# Nanobody changes against the E. coli YnfC family lipoprotein

The target is a YnfC family lipoprotein from Escherichia coli, possibly a single domain of it. The site lies mostly on β-strands and mixes charged, polar and aliphatic side chains.

Target sequence: KLAASPTTKSNDKTLSVSATPSTDPIKKLDYTAVTLLNNQRVGNVKQSCEYDSHANPVDCQLIIVDEGVKPAVERVYTIKNTIDYY

Starting nanobody (VHH): EVQLVESGGGLVQAGDSLRLSCTASGRTSKILAMAWFRQAPGKEREFVSVIHWATGNTDYADSVRGRFSISADSAKNTVYLQMNSLKPEDTAVYYCAVERRRTPYSRRYPEAYDHWGQGTQVTVSS

Predicted structure:
Amino acid sequence: KLAASPTTKSNDKTLSVSATPSTDPIKKLDYTAVTLLNNQRVGNVKQSCEYDSHANPVDCQLIIVDEGVKPAVERVYTIKNTIDYY
Amino acid sequence: EVQLVESGGGLVQAGDSLRLSCTASGRTSKILAMAWFRQAPGKEREFVSVIHWATGNTDYADSVRGRFSISADSAKNTVYLQMNSLKPEDTAVYYCAVERRRTPYSRRYPEAYDHWGQGTQVTVSS
């Protein structure tokens, strides 16, 4: 059902995204991804989270890099979850 | 937390070269940038150089551009500062800094950085 590396074509251009999840079974939301335009790397993404003692993500950082411009530009996003267990 | 250890400082003659290193340990999974600052006696801490961890982009203070080169070994969580053509004006304590959380401050400002090393003395005699 899920495509591992979706590809889009338009006017002889190929855009693909390849995502690699973490191999650590606790780090379920951690991943990296690369974006290729005509097989040239034009971007990448890295998400890293902290996980609490119940293996739930509580503090995630997403770094998106646009490598299609010079110099490359990064954008950093943070998502923080407060989880109460009763 | 993150710990930073600098090394490579020393006493040298004008015109000499030195290479500083700074290794990050502990919680290193969220490094955004690593930088060098320096502080001469009686002066405020000033920006020297920064390397952006995700992009490899570098930036330098005008006073060191062309003479100093920053680089990183991300596998070792280590940043280096190659200092060539040293001048007596470069005499200072050199501090390593790391940014783990993005702030509204430019990376040229000390306020952008979350953690600092203890510093290493560089002395350049004429």

Residues are numbered sequentially along each chain, not by an antibody scheme, and all changes are in the nanobody. Every structure and binding outcome here is computed, not measured. Each mutant is built on, and compared with, the current lead, which at first is the starting design.

## A54K + N57V

In CDR2, A54 grazes target I63, V65 and E74, while N57 hydrogen-bonds to the backbone of target A72. The pair gives a predicted loss and is dropped. No reliable pose emerges. Lysine may fit poorly beside aliphatic residues, and valine has no polar side chain, but either change could be responsible.

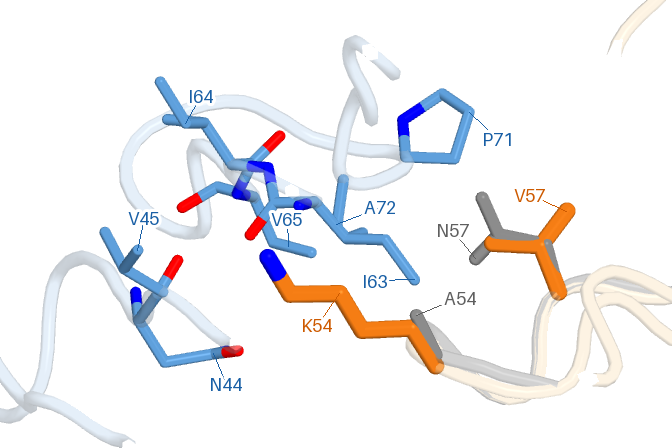
A54K + N57V laid onto the lead's pose near target N44, I63, V65 and A72, with old side chains gray, new ones orange and target residues blue. In every panel, a dashed line is a polar contact in that particular model; only those that persist from model to model count as bonds in the text.

## N57D

This mutant alters only the asparagine that bonds to the target A72 backbone. It is predicted to bind worse and is set aside, with its placement uncertain. Aspartate, like valine, lacks the amide hydrogen-bond donor, which may matter in this pose.

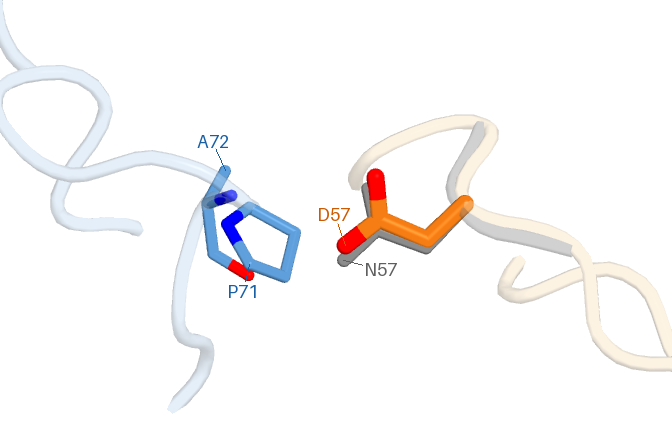
N57D laid onto the lead's pose beside target P71 and A72.

## K30R + A54R

K30 in CDR1 forms a salt bridge with target D59, bonds to its backbone and rests against target Q61. A54 lightly touches target I63, V65 and E74. The modelled interaction gets weaker, so the lead stays. No dependable pose is available to assign blame, though this mutant again puts a long cation at position 54.

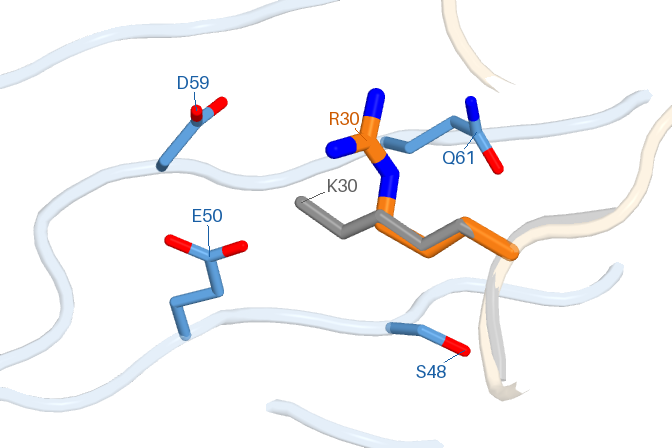
K30R laid onto the lead's pose among target S48, E50, D59 and Q61.

## S29T + L32D

In CDR1, S29 brushes target K46 and S48, and L32 packs against target I63 and V76. The result is a predicted loss, and neither change is kept. The complex cannot be placed with confidence. Burying a carboxylate against hydrophobic side chains is a plausible cost, although S29T may also contribute.

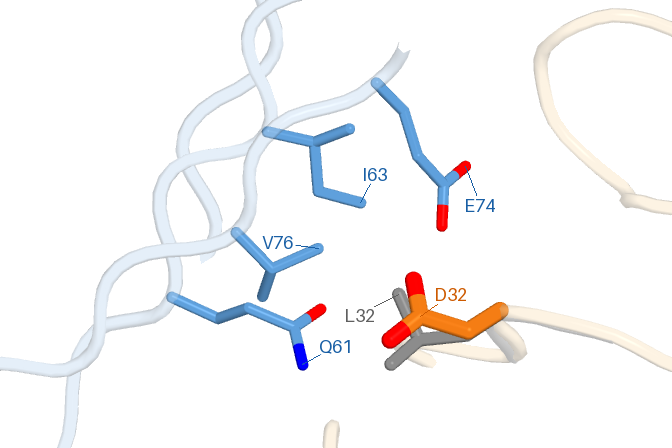
L32D laid onto the lead's pose near target Q61, I63, E74 and V76.

## S29N

Here S29, with its faint contact to target K46 and S48, changes alone. The mutant is predicted to bind better and becomes the current lead. N29 also reaches target C49, still only lightly, and nanobody L32 now meets target Q61. The longer polar side chain may help seat CDR1, but these contacts explain little.

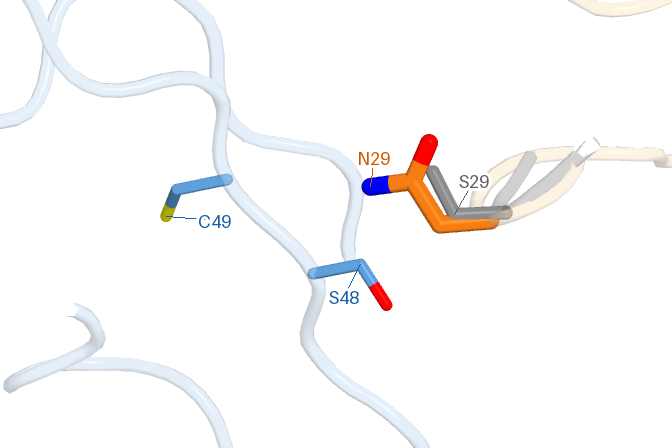
S29N beside target S48 and C49.

## R100N

In the current lead, R100 of CDR3 makes a salt bridge with target E50 and a backbone hydrogen bond to target Q61. Predicted binding is about the same, so R100 stays. N100 only skims Q61, while nanobody K30 gains a backbone bond to that residue. This may compensate, and the arginine's salt bridge appears dispensable.

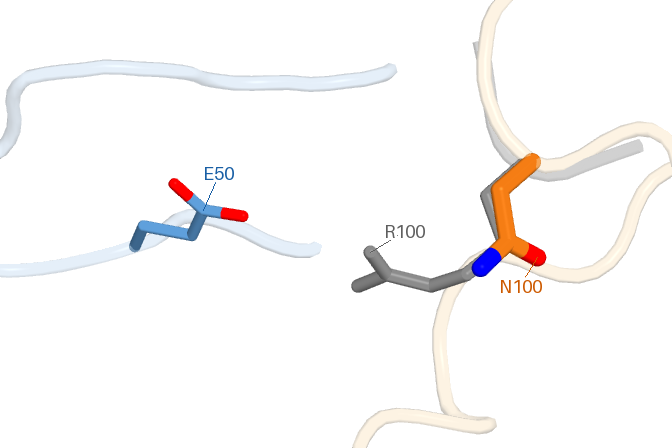
R100N near target E50.

## K30R + R102Y

K30 now pairs with target E50 and D59, bonds to the D59 backbone and packs on E50 and Q61. R102 in CDR3 lies against target V76. The modelled interaction holds steady, and the lead is unchanged. R30 keeps the salt bridges and backbone bond, with its packing now on target S48 and Q61, and Y102 still covers V76. Each replacement seems to do much the same job as its predecessor.

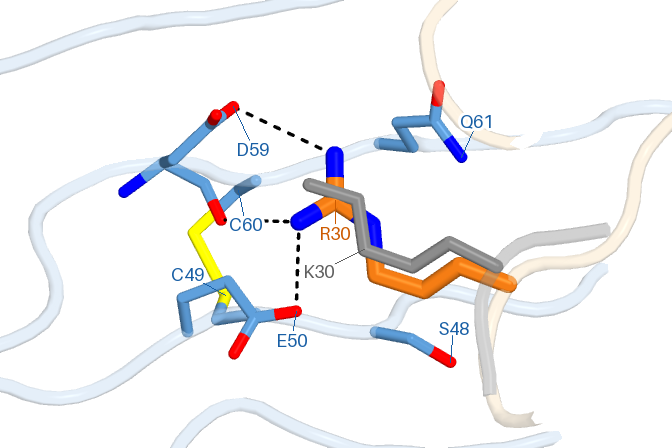
K30R among target S48, E50, D59 and Q61.

## T55L + R107H

T55 in CDR2 packs against target V65 and A72, and R107 in CDR3 forms a salt bridge with target E74. A large predicted loss rules the pair out. No trustworthy pose remains. Histidine is shorter than arginine and mostly neutral, so it probably cannot sustain the bridge, and leucine may also crowd its site.

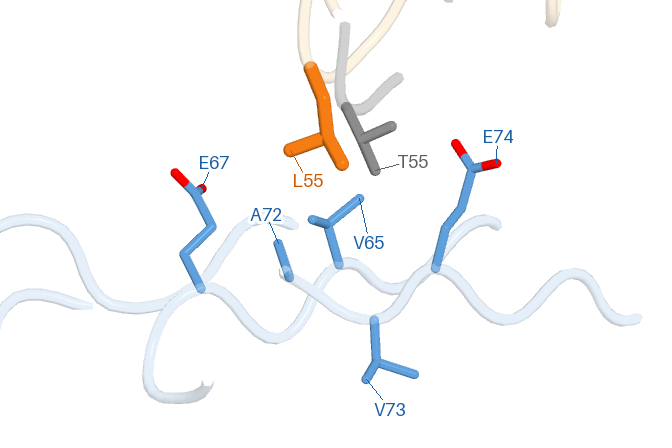
T55L near target V65, E67, A72 and E74.

## A54V

A54 has only glancing contact with target I63, V65 and E74. Valine brings a predicted gain and enters the current lead. The pose shifts, and V54 packs against target N44, K46 and I63. Nanobody H52 gains a hydrogen bond to target E74, while T55 meets target N44 and bonds through its backbone to target R41. Nanobody T55 and N57 let go of target A72, and K30 loses its bond to the target D59 backbone. A compact hydrophobic group probably fills space that alanine leaves open, without the length and charge of lysine or arginine.

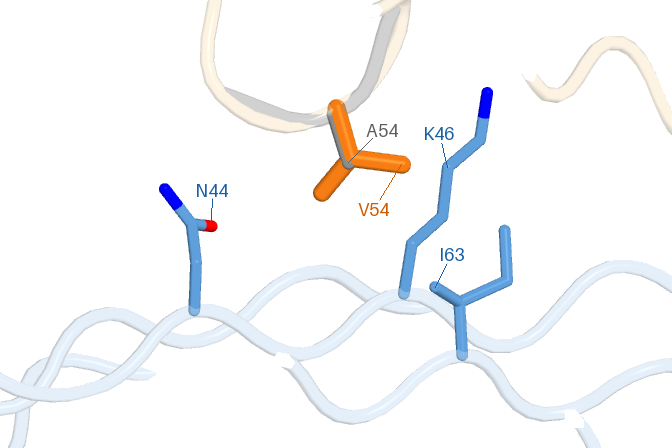
A54V near target N44, K46 and I63, with the old binder laid onto the new pose.

## H52Q

H52 in CDR2 both packs on and hydrogen-bonds to target E74. With glutamine, the modelled interaction gets much weaker, and histidine is retained. The mutant has no convincing pose. Glutamine can also donate hydrogen bonds, so the ring's shape and rigidity may be what counts.

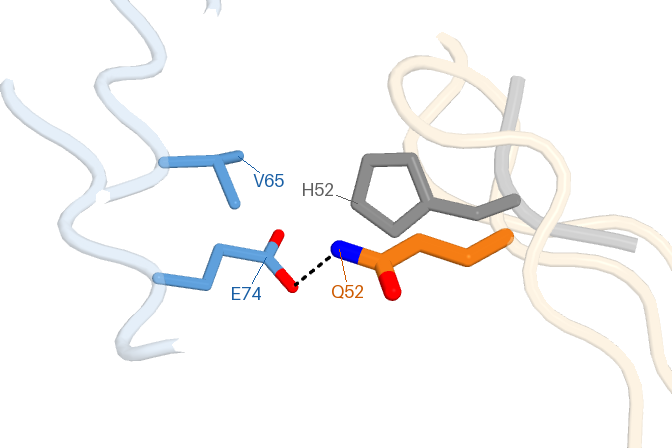
H52Q beside target V65 and E74.

## R107N

This change removes only the arginine that pairs with target E74. The mutant is predicted to bind far worse and is discarded. Its docking is unresolved. As with histidine at this position, the likely shortfall is reach and positive charge.

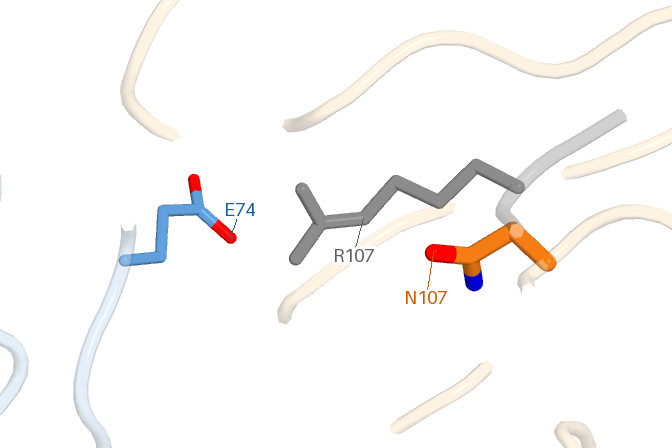
R107N near target E74.

## N29D

In the current lead, N29 packs on target S48, bonds to it through its own backbone and hydrogen-bonds to the backbone of target C49. The predicted loss is large, so N29 stays. No firm pose is found. Aspartate lacks the side-chain donor of serine and asparagine and brings negative charge near target E50, either of which could be costly.

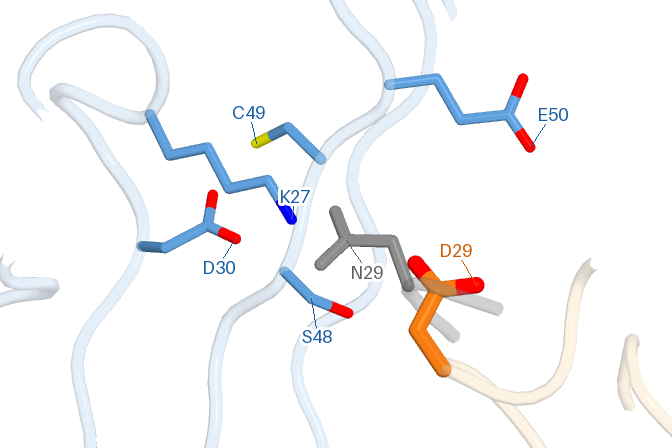
N29D among target K27, D30, S48, C49 and E50.

## L32I

L32 lies against target Q61, I63 and V76. The modelled interaction gets stronger, making this mutant the current lead. I32 keeps I63 and V76 but gives up Q61, so added contact is not the explanation. Its β-branched shape may suit the hydrophobic patch better or steady the loop.

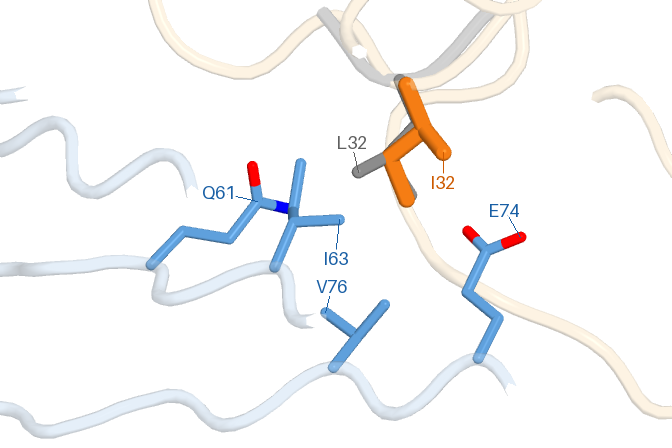
L32I near target Q61, I63, E74 and V76.

## E99Q

E99 in CDR3 has no persistent contact with the target. Predicted binding hardly moves, and the change is not adopted. Q99 is also out of contact. Nanobody N29 trades its bond to the target C49 backbone for one to the D59 backbone and packs on target C49 and E50, apparently an even exchange.

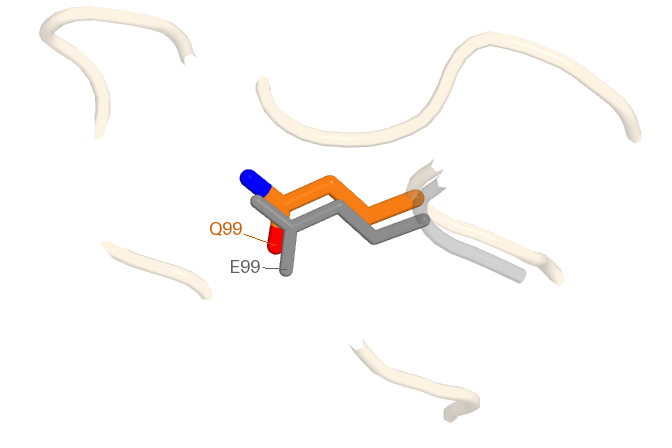
E99Q, with no target residue close enough to draw.

## Y109D

Y109, also in CDR3, makes no lasting target contact. There is no clear predicted gain or loss, and tyrosine stays. D109 likewise sits clear of the target, which probably explains why the added charge is tolerated.

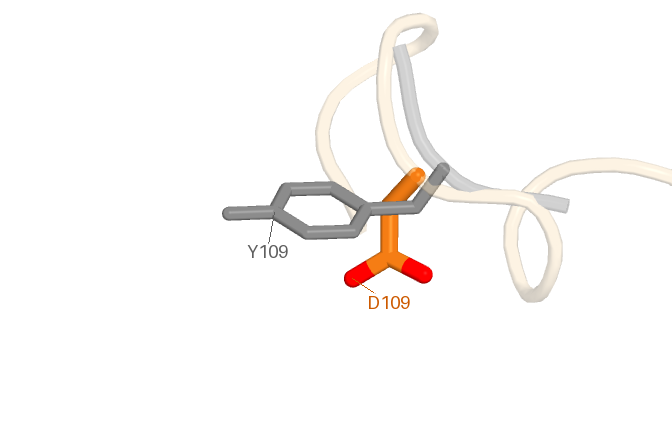
Y109D, with no target residue near enough to show.

## K30H + E99Q

K30 forms a salt bridge with target D59 and packs on target Q61, while E99 remains off the interface. This mutant is predicted to bind better, and both changes pass into the current lead. H30 packs against target S48, D59, C60 and Q61, bonds to the D59 backbone and uses its own backbone to bond to S48. Nanobody R27, from CDR1, gains a salt bridge to target D59. Nanobody N29 loses its backbone bond to target S48, and H52 no longer packs on target E74.

Q99 still makes no steady contact, and E99Q alone is neutral, so K30H is the likelier source, though it is not tested separately. A flat ring may lie across the strands better than lysine or arginine, with R27 taking over the charge pairing.

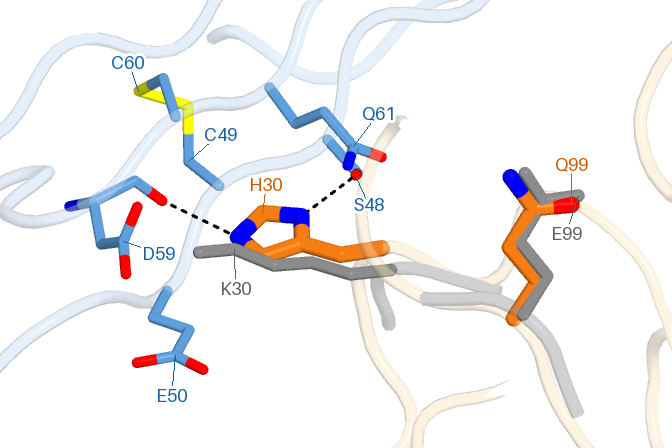
K30H + E99Q, with target S48, C49, E50, D59, C60 and Q61 drawn.

## Y109D

Y109 still has no stable target contact in the lead carrying H30 and Q99. The modelled interaction is again essentially unchanged, and the change is left out. D109 finds no partner either, consistent with a position outside the interface.

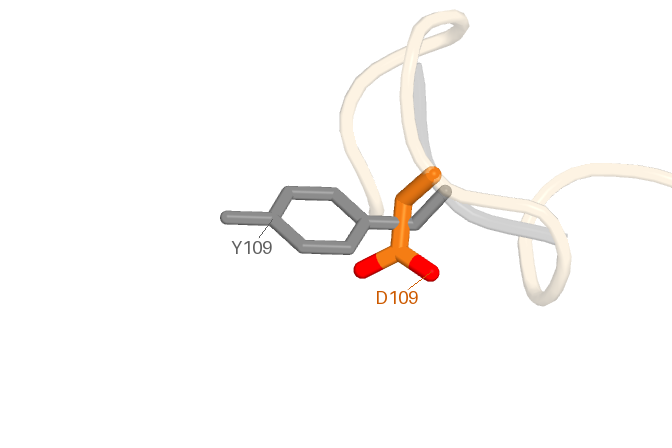
Y109D, with no target residue within drawing range.

## R27N + H52V

R27 forms salt bridges with target E50 and D59, and H52 hydrogen-bonds to target E74. The pair produces a large predicted loss and is rejected. N27 only grazes E50, V52 only grazes E74, and the pose moves. Nanobody V54 leaves target N44 and K46 for V65, T55 and N57 return to target A72, and H30 stops packing on target D59. Losing partners for the acidic residues is the likely cause. The changes cannot be separated, although H52Q already shows that position 52 is sensitive.

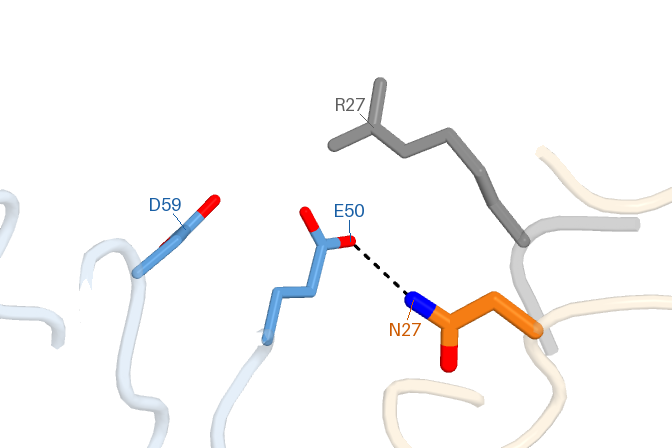
R27N near target E50 and D59.

## The final design

The best design carries S29N + K30H + L32I + A54V + E99Q. It is predicted to bind far better than the start, with moderate confidence in the modelled interface.

Final sequence: EVQLVESGGGLVQAGDSLRLSCTASGRTNHIIAMAWFRQAPGKEREFVSVIHWVTGNTDYADSVRGRFSISADSAKNTVYLQMNSLKPEDTAVYYCAVQRRRTPYSRRYPEAYDHWGQGTQVTVSS

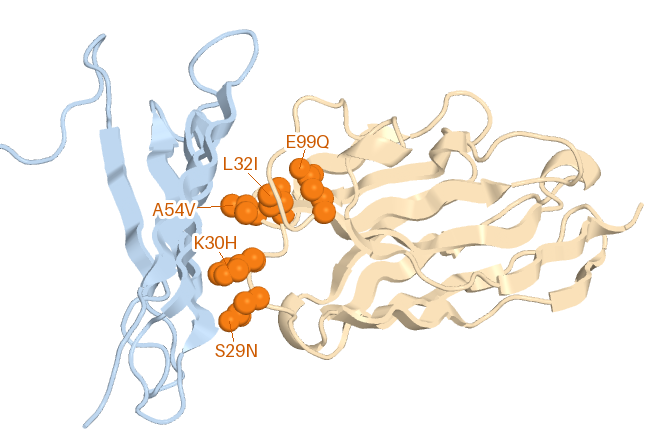
The final complex, with the target pale blue, the nanobody pale orange and side chains that differ from the start as orange spheres.

## What this target wants

The predictions favor cations and hydrogen-bond donors facing the target's acidic residues. Target E74 has the clearest requirements: histidine at nanobody position 52 and arginine at 107. Nanobody R27 pairs with target E50 and D59, though its contribution is not isolated.

Along target S48, C49 and D59 to Q61, the models prefer asparagine at nanobody position 29 and probably histidine at 30, both bonding to the target backbone. Around target I63 they prefer compact, branched hydrophobic side chains, with isoleucine at 32 also covering V76 and valine at 54 reaching N44 and K46. Nanobody T55 and N57 complete the edge with polar contacts to target R41, and N57 also bonds to target E67.

Nanobody positions 99, 100, 102 and 109 appear tolerant of the changes tried. The predictions argue against aspartate at 29, against aspartate at 57 in the starting pose, and against the tested replacements for H52 and R107. On the weaker evidence of paired changes, they also disfavor an acid at 32 and a long cation at 54.